# Side-chain replacements in a minibinder against a bacterial HMA domain-containing protein

The target is a bacterial HMA domain-containing protein.

Target sequence: MTEITLSVPEIHCRHCKMSIEWAASAVPGVTRAEVDIPSATVALAFEPPATLGQIVAAIEGEGYAVPAQG

Starting minibinder sequence: SRFSKVLDELLTLIIEAQGDPEEVKRAARDVIKKHRLQKKPAIVFIKSAIAEVEDSDLPKDIIKRIVKALKEVLEEVKAQ

In silico complex, binder last:
């Protein structure tokens, strides 16, 4: 189980939250995806076959830039 | 965004159903099947649709009927 919090600065509303949680939840192996609007973050829990790259790609596919995560 | 398009597709069908619970349930099932939503994203999708309906301008008795129907589909998906 990998737990990571992403910063996604473009998050600003309920629609952003719903869209991102939906897209991340569609990646097989993601067990938790929770957006916090005030902090503009996505809290993720995942295990194989899910990879961070796949989750980021799903979020970007919804139109949200995900900056490099160190 | 794909989410916005899929959600709008369902919400349009729900408005056209005018609170008919069988039409609401059929619309939700059809959209889930059409877009091949797996269990977890389907749960998130239905919860999102419920939230949108609850915040809408529809008459409250219509909202209650739609939400009840969507919750029935939600329970079906959770049981899969």
């Amino acid at each position: 189980m990998t737990e990571i919090t992403l910063s996604v600065p473009e998050i600003h509303c309920r629609h952003c939250k719903m869209s991102i949680e939906w897209a991340a939840s569609a990646v097989p192996g993601v067990t938790r995806a929770e957006v916090d609007i005030p902090s503009a973050t996505v809290a993720l829990a995942f295990e194989p076959p899910a990879t961070l790259g796949q989750i980021v790609a799903a979020i970007e596919g919804e139109g949200y830039a995900v900056p490099a995560q160190g | 965004s794909r989410f916005s398009k899929v959600l709008d597709e369902l919400l349009t069908l729900i408005i056209e159903a005018q609170g008919d619970p069988e039409e609401v349930k059929r619309a939700a099932r059809d959209v889930i099947k059409k877009h091949r939503l797996q269990k977890k994203p389907a749960i998130v999708f239905i919860k999102s649709a419920i939230a949108e309906v609850e915040d809408s301008d529809l008459p409250k008795d219509i909202i209650k009927r739609i939400v009840k129907a969507l919750k029935e589909v939600l329970e079906e998906v959770k049981a899969q």

All structures and binding effects described here are computed, and confirming them would take experiments.

## Helices 1 and 3 against target M18, W22 and E62

The first step is R2M, in binder helix 1, and the variant outperforms the starting design in predicted binding. Like arginine, methionine lies against target W22 and makes a backbone hydrogen bond to target E62. With the contacts unchanged, one plausible reading is that an uncharged, hydrophobic side chain better suits the tryptophan ring. R2M is carried forward.

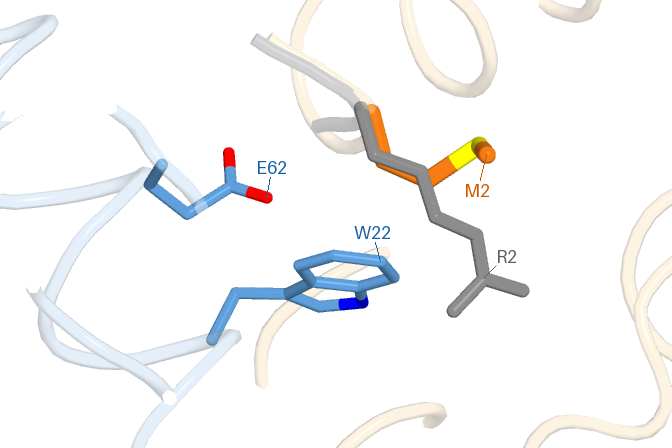
R2M beside target W22 and E62, with the old side chain in gray, the new one in orange and target residues in blue. The close-ups each come from a single predicted structure, whose polar contacts are dashed; some don't hold up in repeat predictions, and the text doesn't count them.

Once S48A is made in helix 3, the binder is predicted to grip the target more loosely than the best design so far. Serine and alanine both touch target M18, so the contacts do not explain the cost of removing the hydroxyl. Serine stays.

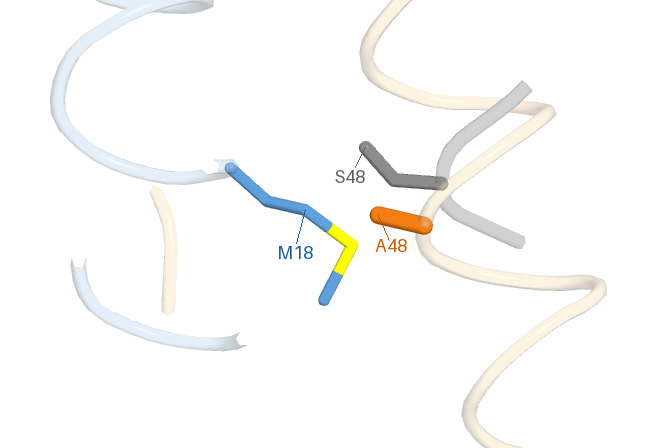
S48A beside target M18.

The next replacement is F3L, in helix 1, and its computed effect is a far looser hold. Phenylalanine sits among target H15, M18, S19 and W22, with its backbone hydrogen-bonded to target E62. The leucine variant cannot be placed reliably on the target, which suggests that the aromatic ring helps seat the binder. Phenylalanine is retained.

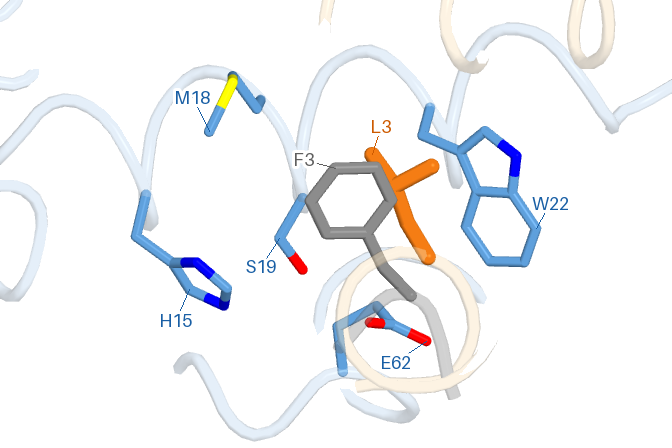
F3L, overlaid on the earlier design's pose, with target H15, M18, S19, W22 and E62.

## The N-terminus and the approach to helix 3

The S1F variant, altered at the binder's N-terminus, falls far short of the best design so far in predicted binding. Serine both rests against target E62 and hydrogen-bonds to it, whereas phenylalanine offers only a backbone hydrogen bond. Binder E52 gains contact with target M18, but this apparently cannot make up for losing a small polar group beside the carboxylate. S1F is dropped.

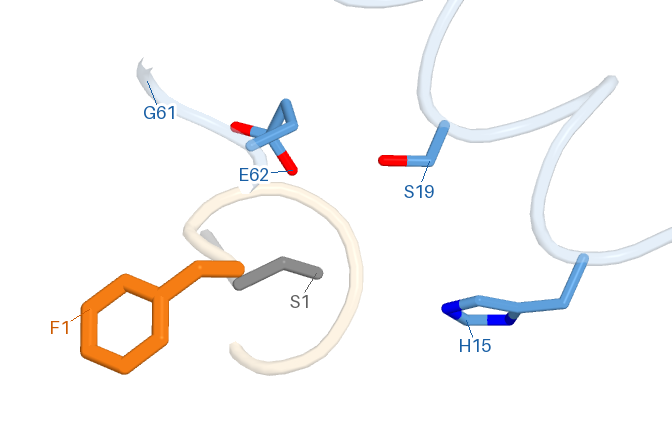
S1F with target H15, S19, G61 and E62.

With P41Q in helix 3, the binder is expected to grip much more loosely than the best design so far. Proline fits against target S25 and A26, while glutamine keeps A26 and trades S25 for W22. The compact, rigid proline may suit these small target residues better than a long polar side chain does, and it is kept.

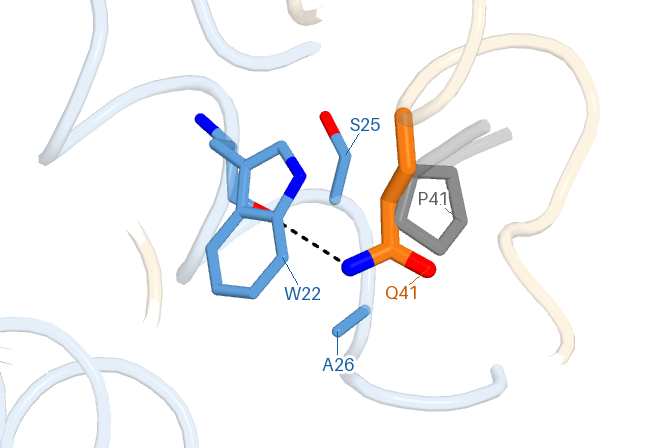
P41Q with target W22, S25 and A26.

For L37M, in the loop before helix 3, the modelled effect is a tighter hold. Leucine rests on target W22, while methionine only grazes it, so the contacts give no clear reason for the gain. L37M joins R2M in the best design so far.

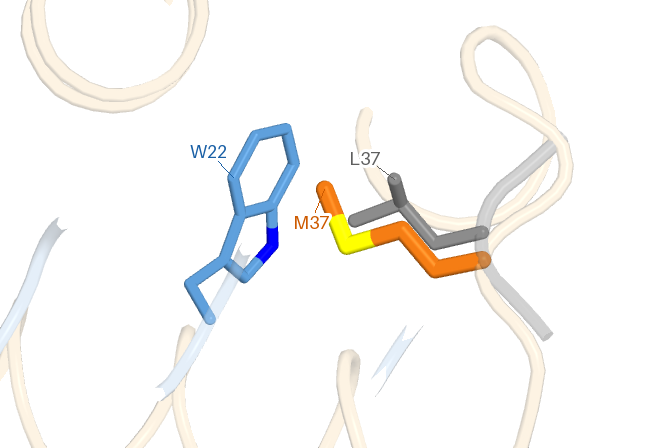
L37M near target W22.

## Contacts along the target helix and at target T31

S48A is now made with both methionines present, and its predicted binding parallels that of the best design so far. Either side chain again touches target M18. The earlier penalty thus seems to depend on the surrounding sequence, but alanine brings no advantage and is not adopted.

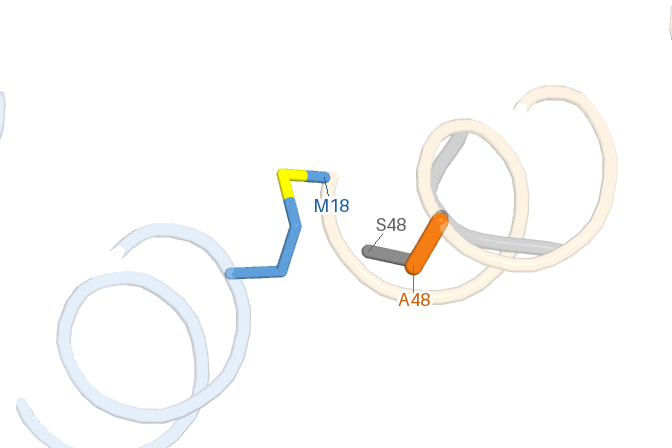
S48A next to target M18.

Once F3L is made in this background, the binder is predicted to grip far more loosely than the best design so far. Leucine keeps the contacts with target M18, S19 and W22 and the backbone bond to target E62, but no longer reaches target H15. Binder S1 also stops packing against target E62, and binder E52 loses its salt bridge to target R14. Removing the ring appears to unsettle distant parts of the interface.

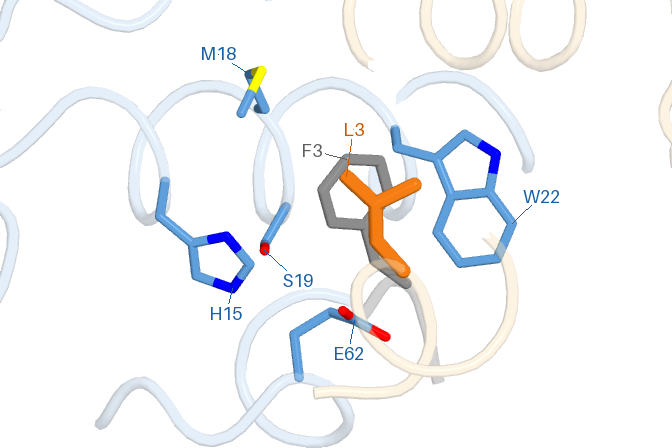
F3L with target H15, M18, S19, W22 and E62.

The following step is P41V, and the computed hold is much looser. Valine preserves proline's contacts with target S25 and A26 and adds target W22. Since a polar and a hydrophobic replacement both fare badly, proline's ring shape or its restraint on the backbone may be what matters. Proline remains.

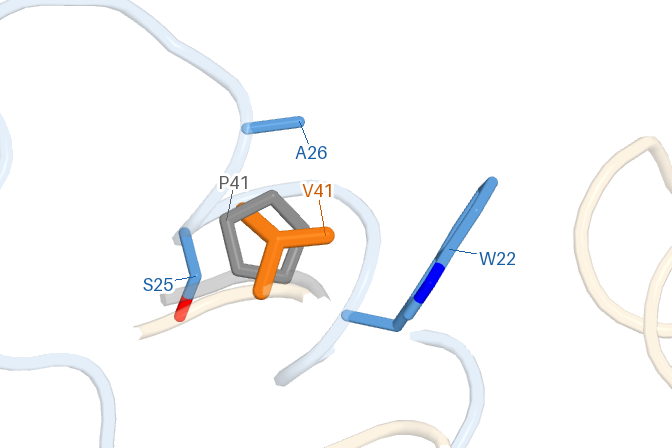
P41V with target W22, S25 and A26.

The K40E variant, a charge reversal in helix 3, roughly matches the best design so far in predicted binding. Lysine lies against target T31; glutamate leaves it and just brushes target S25, while binder M37 settles onto target W22. Neither the positive charge nor the T31 contact seems essential. K40E is not carried forward.

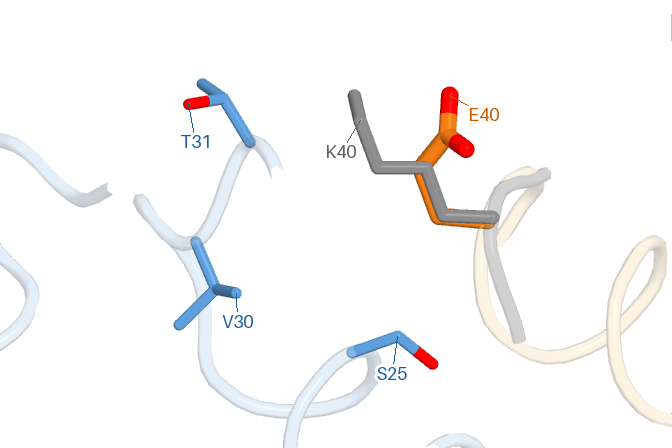
K40E with target S25, V30 and T31.

With F3W in place, the binder is expected to grip far more loosely than the best design so far. Tryptophan meets the same target residues as phenylalanine, and binder V6 and M37 gain packing against target W22. These contacts do not account for the loss, though the larger ring system may fit the site less comfortably. Phenylalanine stays.

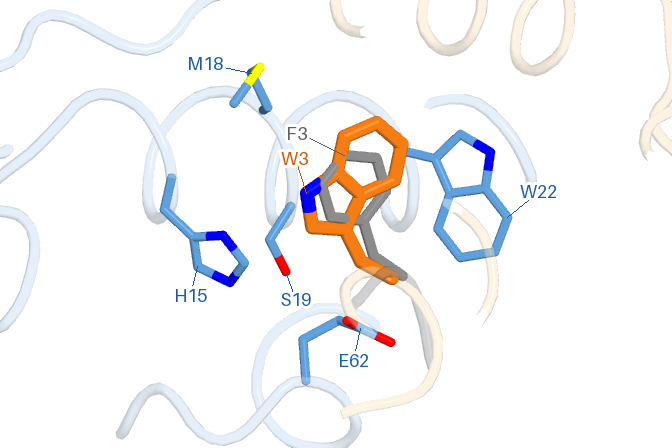
F3W with target H15, M18, S19, W22 and E62.

## Helix 4 and the N-terminal contact with target E62

The replacement I62T, in binder helix 4, leaves the modelled hold neither tighter nor looser. Neither isoleucine nor threonine makes lasting contact with the target, which probably explains why the change in polarity matters so little. Isoleucine is retained.

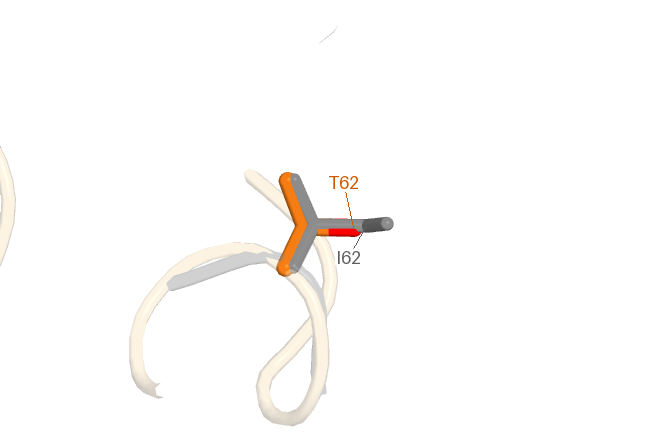
I62T in the binder, with no target residue near enough to be drawn.

The S1Q variant underperforms the best design so far in predicted binding. Glutamine hydrogen-bonds to target E62 through the backbone, including a bond between the two main chains, but lacks serine's side-chain bond and packing. Taken with S1F, this suggests that the position needs a short hydrogen-bonding side chain and that polarity alone is insufficient. Serine is kept.

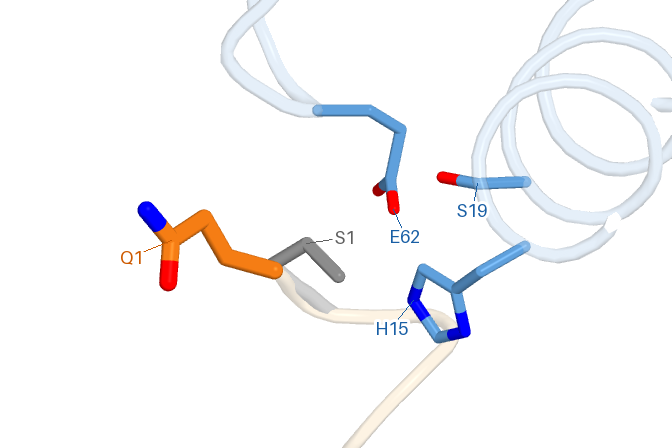
S1Q with target H15, S19 and E62.

## Helix 3 and its preceding loop around target W22

Once S48L is made, the binder is predicted to grip much more loosely than the best design so far. Leucine still touches target M18, and binder M37 and F45 come to rest on target W22, but binder V44 loses contact with target E21. The added bulk may shift how helix 3 lies on the target. S48L is discarded.

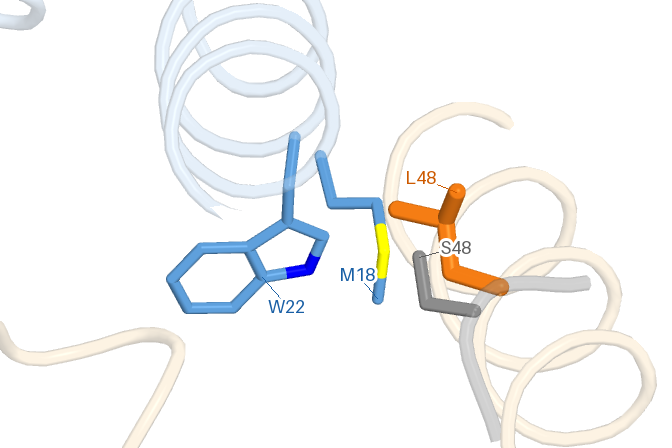
S48L with target M18 and W22.

For V44T, in helix 3, the computed effect is a far looser hold. Threonine has nearly the shape of valine and contacts the same target residues, E21 and W22. The likely cost is chemical: a hydroxyl replaces a methyl group in a packed position, where it may shed water without gaining a hydrogen bond to the target. Valine remains.

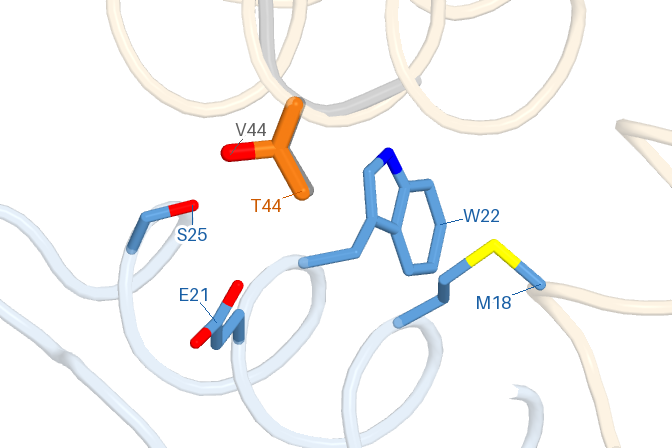
V44T with target M18, E21, W22 and S25.

The M37Y variant falls far below the best design so far in predicted binding. Tyrosine lies against target W22, which methionine only skims, and new packing forms between binder P41 and target W22 and between binder D55 and target R14. However, binder M2 loses both its contact with target W22 and its backbone bond to target E62, and binder K40 leaves target T31. The rigid ring may win its place at the expense of helix 1. Methionine is kept.

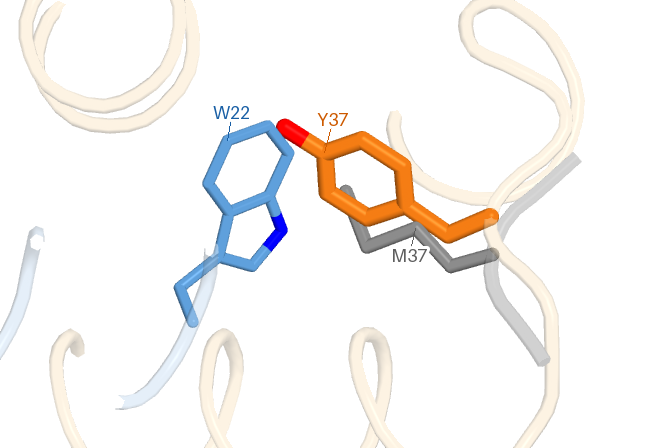
M37Y beside target W22.

## The interface as a whole

The best design overall is R2M+L37M, which is predicted to bind far better than the starting design and has a confidently modelled interface.

Final sequence: SMFSKVLDELLTLIIEAQGDPEEVKRAARDVIKKHRMQKKPAIVFIKSAIAEVEDSDLPKDIIKRIVKALKEVLEEVKAQ

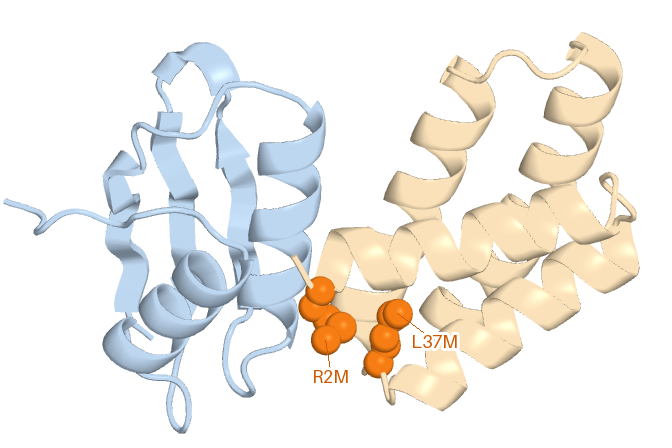
The final complex, with the target in pale blue, the binder in pale orange and the R2M and L37M side chains as orange spheres.

The predictions favor a binder that covers target M18 and W22 with closely fitted side chains and makes polar contacts on either side. At the binder's N-terminal end, this means a small hydrogen-bonding serine at position 1 for target E62, methionine over arginine at 2, and phenylalanine at 3 among target H15, M18, S19 and W22. Further along, they favor flexible methionine at 37, proline at 41, nonpolar valine at 44 and a small residue, preferably serine, at 48. Binder S4 hydrogen-bonds to target H15, and binder E52 and D55 form salt bridges with target R14, although no step replaces these residues.

Binder positions 40 and 62 each tolerate the one replacement tried. The predictions argue against larger side chains at 1 and 48, leucine or tryptophan at 3, tyrosine at 37, loss of proline at 41 and a hydroxyl at 44. Extra contact with target W22 is a poor guide on its own, because several variants that add it are predicted to bind far more weakly.